# Editing a nanobody against an Acb2/Tad1 hairpin domain-containing protein

The target is an Acb2/Tad1 hairpin domain-containing protein, possibly just one domain of it. The binding site is mostly helical, mixing hydrophobic side chains with acidic and basic ones.

Target sequence: MAHVYEGKPDARQLDTPAPTSRFRPRYRALTDEEKALHDTLKGKAEELEKLFEQVKDGRYKSLAFTSLEQSIMWIVKELTS

Starting nanobody sequence: QVQLVESGGGSVQAGGSLRLSCAASGQTLKPYTVGWFRQAPGKEREGVAALPGRTGSTYYADSVKGRFTVSLDNAKNTVYLQMNSLKPEDTALYYCAARRGFLFYLFDEKKYDYWGQGTQVTVSA

A model of the two together, with the target as the first chain:
Amino acid sequence: MAHVYEGKPDARQLDTPAPTSRFRPRYRALTDEEKALHDTLKGKAEELEKLFEQVKDGRYKSLAFTSLEQSIMWIVKELTS
Amino acid sequence: QVQLVESGGGSVQAGGSLRLSCAASGQTLKPYTVGWFRQAPGKEREGVAALPGRTGSTYYADSVKGRFTVSLDNAKNTVYLQMNSLKPEDTALYYCAARRGFLFYLFDEKKYDYWGQGTQVTVSA
């Protein structure tokens, strides 16, 4: 059976403004290598998020979460562009 | 561990506004991402907006961008969905939901562990 999620918008990406391009639509098919890298990124980022949660609350922890959010947003955008 | 109660639904004419509330108890929403979902009759439930409590960033479905605004009041442990310029196609049962994590799949309902009972929004032409 094919992928269960084929009919849904890709919720793996953060919703950010992206430039419109005739040559690089916002949503393209990924190669097998790109899919594998995306899955690896997801797993490692989620592991890192769990480790951040173990640190006591404070201003630096909040900045770390914001930085992680932005870092993942940009690298996934580059990967899928 | 967190309990969610929606309120603020009702009937309004097209072009009108409503503000939904999602009051949380049991735990603070800070470590959670709160998502708003809606289900129109005969349709699949769809994500509308999401807000990770750790970052305060806001995410919207394309169909509501520019019209809906999600916000969090930490002191009241309550998330709001301000809905402006409402259209008949916004008619649906609206749910708030909470999940851990915020990096991926913000509009995937299967990632959300805690759900409210829903509040009805009806927009007449």
């Amino acid at each position: 059976m094919a992928h269960v999620y084929e009919g849904k918008p890709d919720a793996r990406q953060l919703d950010t403004p992206a430039p419109t391009s005739r040559f690089r639509p916002r949503y393209r098919a990924l190669t097998d290598e790109e899919k594998a890298l995306h899955d690896t990124l997801k797993g490692k980022a989620e592991e890192l998020e769990k480790l951040f949660e173990q640190v006591k609350d404070g201003r630096y922890k909040s900045l770390a979460f914001t930085s992680l959010e932005q870092s993942i947003m940009w690298i996934v955008k580059e990967l899928t562009s | 561990q967190v309990q969610l109660v929606e309120s603020g639904g009702g009937s309004v004419q097209a072009g009108g506004s409503l503000r939904l509330s999602c009051a949380a108890s049991g735990q603070t929403l800070k470590p959670y991402t709160v998502g708003w979902f809606r289900q129109a009759p005969g349709k699949e439930r769809e994500g509308v907006a999401a807000l990770p409590g750790r970052t305060g960033s806001t995410y919207y479905a394309d169909s509501v961008k520019g019209r809906f605004t999600v916000s969090l009041d930490n002191a009241k442990n309550t998330v709001y969905l301000q809905m402006n310029s409402l259209k008949p196609e916004d008619t649906a049962l609206y749910y708030c939901a909470a999940r851990r994590g915020f990096l991926f799949y913000l509009f995937d309902e299967k990632k959300y562990d805690y759900w409210g009972q829903g509040t009805q929004v009806t927009v007449s032409a």

All structures and binding changes here are computed predictions, unconfirmed by measurement. Numbering runs sequentially along each chain, without an antibody scheme.

The binder uses two loops. In CDR2, Arg54 pairs with target Glu53 and Asp57, while Thr55, Ser57 and Tyr59 hydrogen-bond to target Glu69. In CDR3, Phe102, Leu103, Phe104 and Tyr105 lie against the target. Each trial edits the running best, which is initially the starting design.

## 1. Tyrosine 105 to valine

Does binding get worse or better when the binder's CDR3 changes tyrosine 105 to valine? Worse, according to the prediction.

Tyr105 rests against target Ala11, Arg12 and Lys42. Valine is shorter and has no polar group, so it may give up those contacts without offering a substitute. The variant cannot be placed reliably, and the starting design stays.

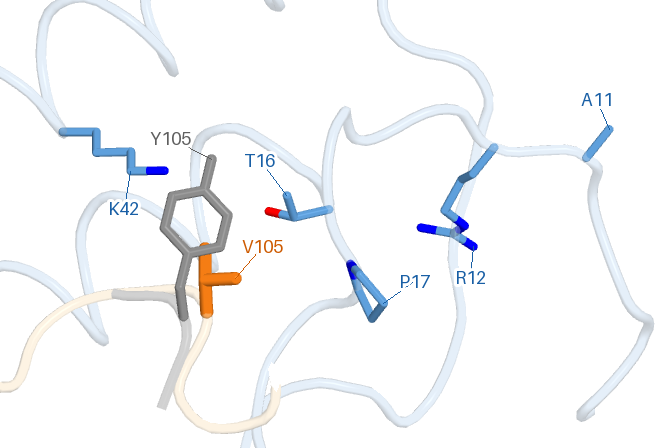
Tyrosine 105 to valine, with the old side chain gray, the new one orange, and target residues including Ala11, Arg12 and Lys42 blue. These views use one predicted model apiece and draw its polar contacts as dashes; only those that persist from model to model count as bonds in the text.

## 2. Leucine 103 to alanine

Is leucine 103 to alanine, in the binder's CDR3, worth making? Probably not: binding is predicted to fall sharply, and the edit is dropped.

Leu103 nestles among target Ala45, Glu49, Leu68 and Ile72, a largely hydrophobic patch. Alanine's methyl group would probably leave much of that space empty, although the variant's own contacts are uncertain.

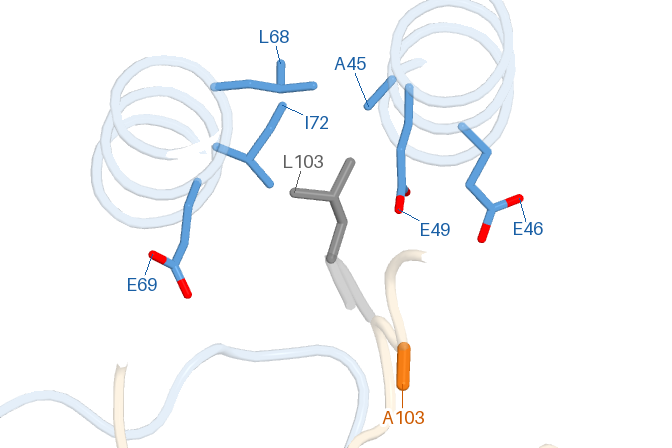
Leucine 103 to alanine, overlaid on the earlier pose, near target Ala45, Glu49, Leu68 and Ile72.

## 3. Leucine 103 to serine

Does changing leucine 103 to serine cost the binder affinity? Yes, a loss is predicted, so leucine stays.

No dependable pose emerges, but a small, polar serine seems a poor partner for target Leu68 and Ile72. Both replacements suggest that this position benefits from hydrophobic bulk. The contacts do not explain why alanine fares worse than serine.

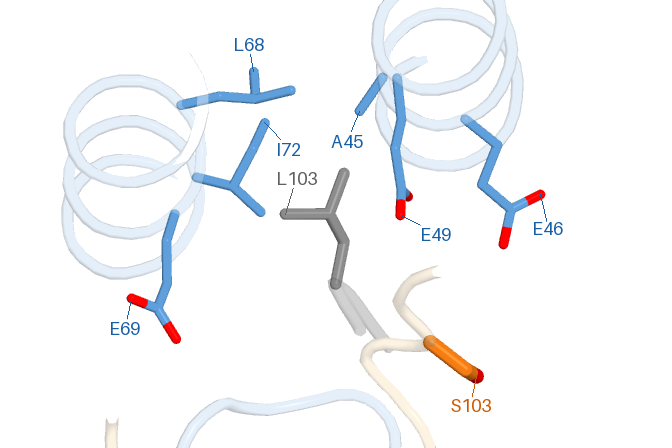
Leucine 103 to serine, overlaid on the earlier pose, near target Ala45, Glu49, Leu68 and Ile72.

## 4. Lysine 110 to histidine

Does the CDR3 edit lysine 110 to histidine weaken or strengthen binding? Most likely neither: the prediction is about the same.

Neither side chain keeps a steady hold on the target. As the pose adjusts, binder Tyr59 meets target Pro17, while binder Leu103 loses its packing against target Glu49. These changes may offset each other, and the edit is not kept.

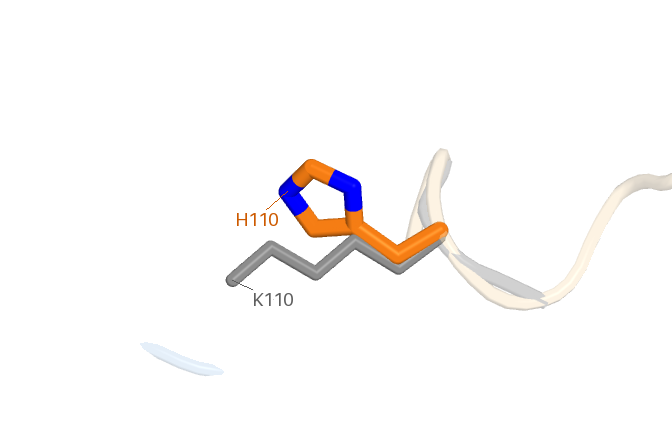
Lysine 110 to histidine, with the old binder overlaid on the new pose and no target residue near enough to draw.

## 5. Arginine 54 to asparagine

Would arginine 54 to asparagine pay off in the binder's CDR2? Probably not, since weaker binding is expected.

Arg54 forms salt bridges with target Glu53 and Asp57 and leans on target Phe65, despite the like charge of nearby target Lys61. Asparagine lacks the charge for those bridges, which plausibly explains the loss, though its placement is unclear. Arginine remains.

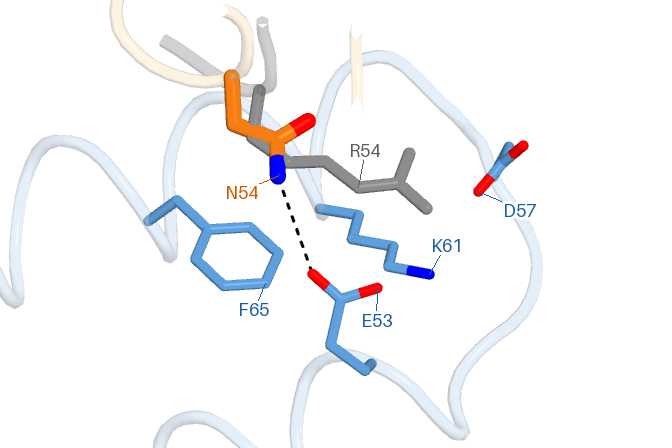
Arginine 54 to asparagine, beside target Glu53, Asp57, Lys61 and Phe65.

## 6. Threonine 55 to histidine

Does the binder lose affinity with threonine 55 to histidine in CDR2? Yes, the computed loss is large, and threonine stays.

Thr55 fits against target Phe65 and Glu69 and hydrogen-bonds to that glutamate. Its methyl and hydroxyl groups suit this mixed surface. A bulkier histidine ring may crowd the spot or miss the bond, but there is no trustworthy pose to tell which.

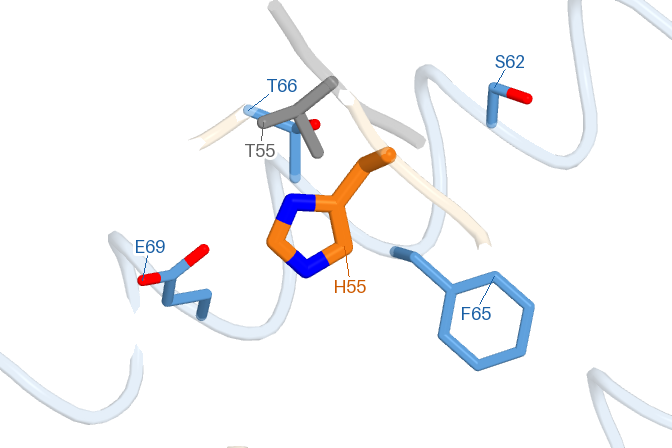
Threonine 55 to histidine, beside target Ser62, Phe65, Thr66 and Glu69.

## 7. Tyrosine 105 to proline

Is binding worse or better with tyrosine 105 to proline in the binder? Far worse, the prediction says, and the edit is discarded.

Proline removes the ring that meets target Ala11, Arg12 and Lys42. It also restricts the backbone and lacks an amide hydrogen, so it may distort CDR3. This remains an inference because the bound arrangement is unresolved.

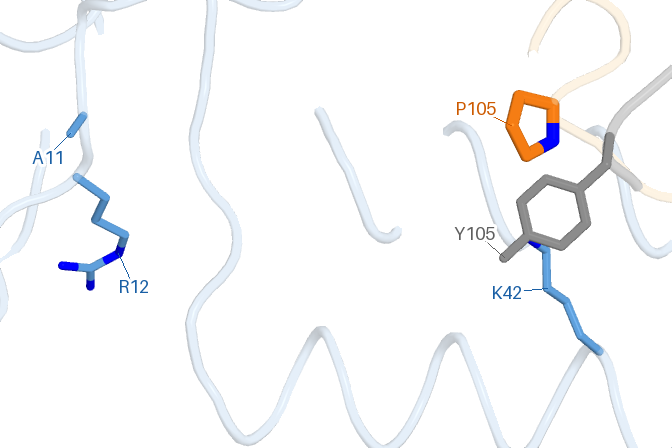
Tyrosine 105 to proline, beside target Ala11, Arg12 and Lys42.

## 8. Leucine 106 to valine

Is leucine 106 to valine worthwhile in the binder's CDR3? Not for binding, where essentially no change is expected.

Neither residue makes a lasting target contact, which may be why trimming this side chain matters little. The binder moves and its Phe104 reaches target Val76, without evident benefit. The starting design is still the running best.

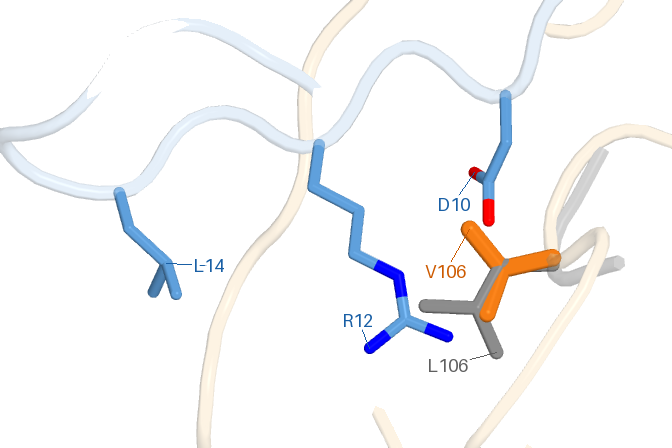
Leucine 106 to valine, with target Asp10, Arg12 and Leu14.

## 9. Arginine 54 to aspartate

Does arginine 54 to aspartate lower the binder's affinity? Yes, a steep drop is predicted, so arginine is retained.

Where Arg54 pairs with target Glu53 and Asp57, aspartate brings another negative charge. Its position is uncertain, but repulsion on top of lost salt bridges would explain why it fares worse than neutral asparagine. Target Lys61 apparently cannot compensate.

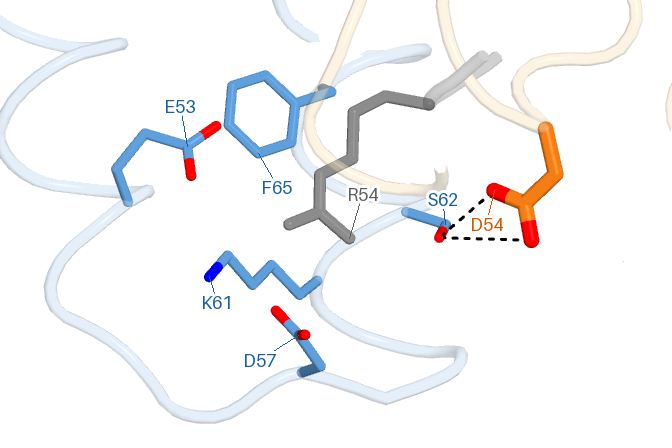
Arginine 54 to aspartate, near target Glu53, Asp57, Lys61 and Phe65.

## 10. Tyrosine 105 to aspartate

Does binding get worse or better with the binder edit tyrosine 105 to aspartate? Better, by prediction, and this variant becomes the running best.

Tyrosine's packing against target Ala11, Arg12 and Lys42 gives way to a salt bridge with Lys42. The pose changes, and binder Phe104 gains contact with target Glu46. The ring therefore seems dispensable when a charge pair replaces it, something neither valine nor proline offers.

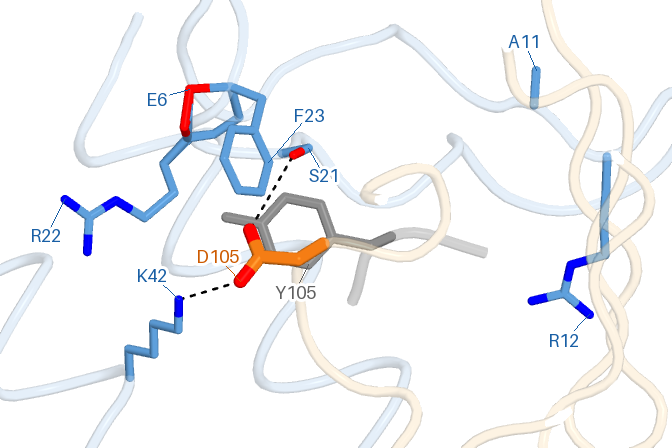
Tyrosine 105 to aspartate, with target residues including Ala11, Arg12 and Lys42.

## 11. Leucine 106 to arginine

Is leucine 106 to arginine worth adding to the binder? Probably, yes. A gain in binding is predicted, and Arg106 joins Asp105 in the running best.

Before this edit, Leu106 only grazes target Pro19. Afterward the binder sits differently, and Arg106 has no consistent partner. A positive charge might suit nearby target Asp10, but the contacts do not explain the gain.

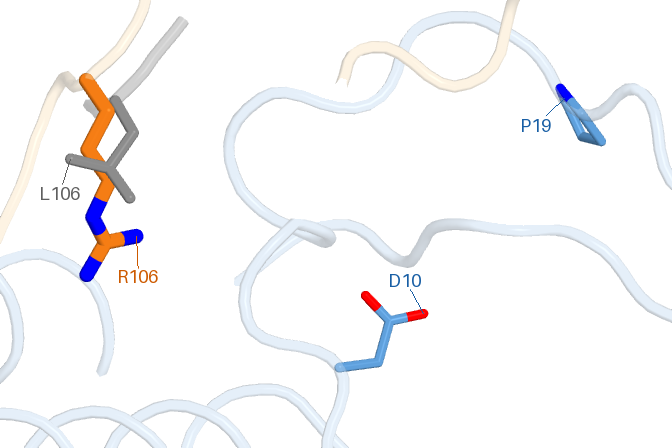
Leucine 106 to arginine, with target Asp10 and Pro19.

## 12. Glycine 101 to phenylalanine

Does glycine 101 to phenylalanine in CDR3 cost the binder affinity? No, predicted affinity is roughly preserved, and the running best stays as it is.

Gly101 just brushes target Glu49. Phenylalanine spreads across target Glu46, Glu49 and Lys50, and in the altered pose binder Phe104 meets target Leu41. The cost of covering charged groups or losing glycine's flexibility may cancel the added packing.

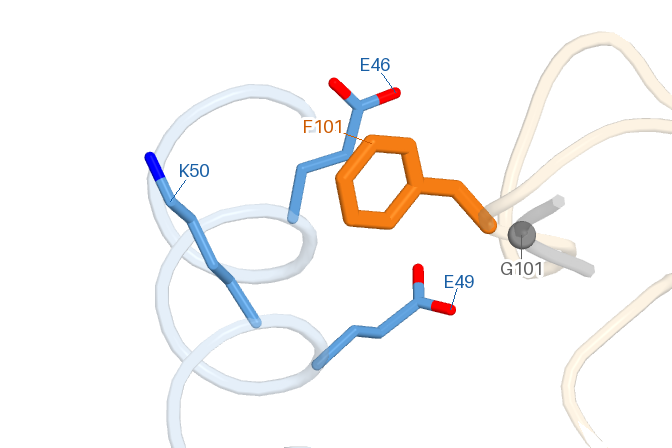
Glycine 101 to phenylalanine, beside target Glu46, Glu49 and Lys50.

## 13. Serine 57 to arginine

Does serine 57 to arginine, in the binder's CDR2, weaken or strengthen binding? It greatly weakens modelled binding, so serine stays.

Ser57 hydrogen-bonds to target Glu69. With arginine the pose moves, and the side chain lies against Glu69 with neither that bond nor a salt bridge. It is probably too long to aim its charged end at the carboxylate.

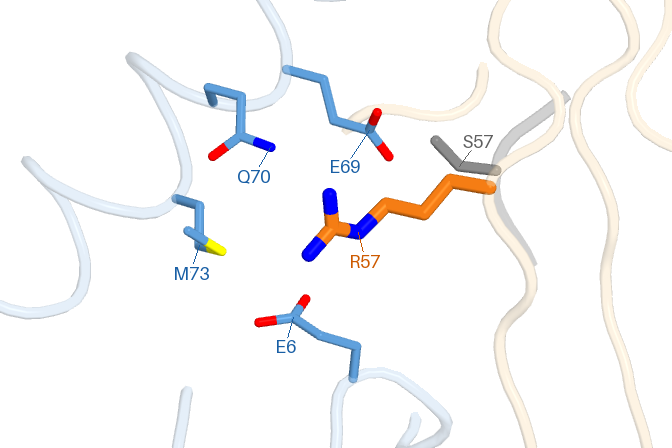
Serine 57 to arginine, with target Glu6, Glu69, Gln70 and Met73.

## 14. Phenylalanine 102 to leucine

Would phenylalanine 102 to leucine pay off in the binder's CDR3? Probably, yes. Stronger binding is expected, and the edit is carried forward.

Both residues make a backbone hydrogen bond to target Glu49 and rest against target Phe65 and Glu69. Leucine gives up the packing against Glu49 as the binder resettles. The smaller side chain may fit more comfortably between the glutamates, though no new contact accounts for the gain.

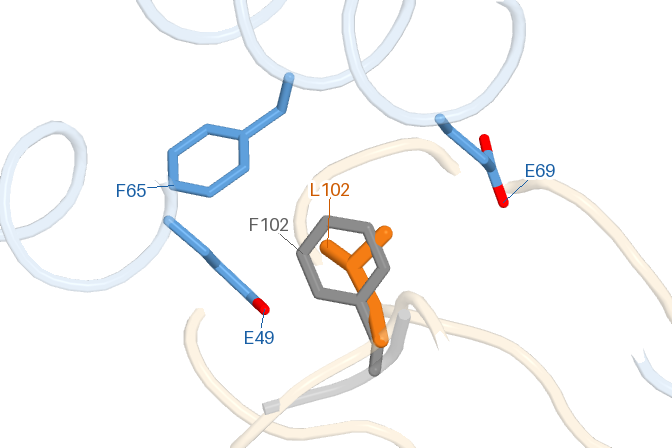
Phenylalanine 102 to leucine, beside target Glu49, Phe65 and Glu69.

## 15. Aspartate 105 to histidine

Does the binder lose affinity with aspartate 105 to histidine? Yes, the predicted loss is large, and aspartate remains.

The salt bridge to target Lys42 becomes a hydrogen bond in a shifted pose. Histidine is mostly neutral, so it can touch the lysine without balancing its charge. Together with the other edits here, this suggests that negative charge is aspartate's advantage.

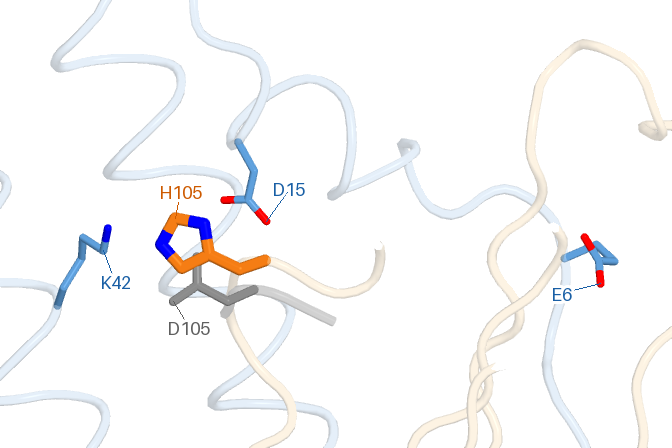
Aspartate 105 to histidine, with target Glu6, Asp15 and Lys42.

## 16. Serine 57 to glycine

Is binding worse or better with serine 57 to glycine in the binder? Much worse, as computed, so the edit is set aside.

The hydrogen bond to target Glu69 disappears, the binder moves, and glycine scarcely reaches that residue. Both arginine and glycine lose this bond and fare badly, pointing to serine's well-placed hydroxyl as the feature that matters.

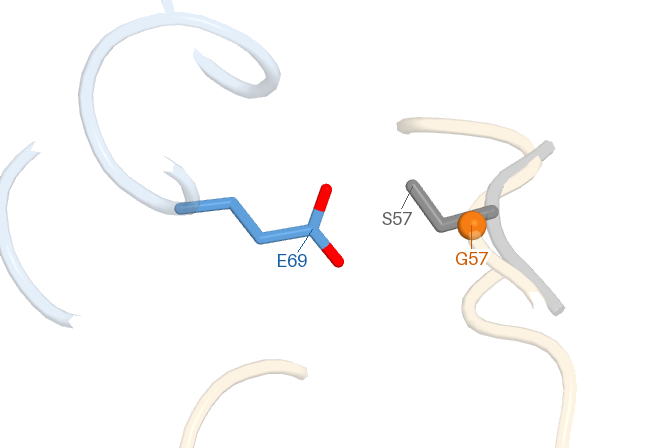
Serine 57 to glycine, beside target Glu69.

## The overall best design

The best design carries tyrosine 105 to aspartate, leucine 106 to arginine and phenylalanine 102 to leucine. It is predicted to bind far better than the start, with moderate confidence in its modelled interface.

Final sequence: QVQLVESGGGSVQAGGSLRLSCAASGQTLKPYTVGWFRQAPGKEREGVAALPGRTGSTYYADSVKGRFTVSLDNAKNTVYLQMNSLKPEDTALYYCAARRGLLFDRFDEKKYDYWGQGTQVTVSA

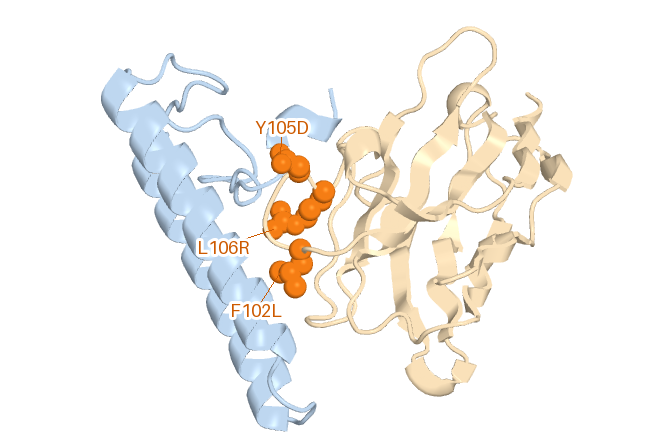
The final complex, with the target pale blue, the binder pale orange, and binder side chains Leu102, Asp105 and Arg106 as orange spheres.

## What this target wants from a binder

In CDR2, the predictions favor a long, positive side chain at binder position 54, facing target Glu53 and Asp57, and small hydroxyl-bearing residues at 55 and 57, bonding to target Glu69. Binder Tyr59 shares that partner but is untested.

In CDR3, they favor leucine at 102 against target Phe65, hydrophobic bulk at 103 against target Leu68 and Ile72, and a negative charge at 105 for target Lys42. Binder Phe104, also untested, covers target Lys42, Glu46 and Ile72. Arginine is favored at 106 for reasons that remain unclear.

The predictions argue against removing or reversing the charge at binder position 54, replacing the hydroxyls at 55 and 57, shrinking 103, or putting valine, proline or histidine at 105. They reward well-placed charges and hydrogen bonds around a hydrophobic center more than extra contact alone.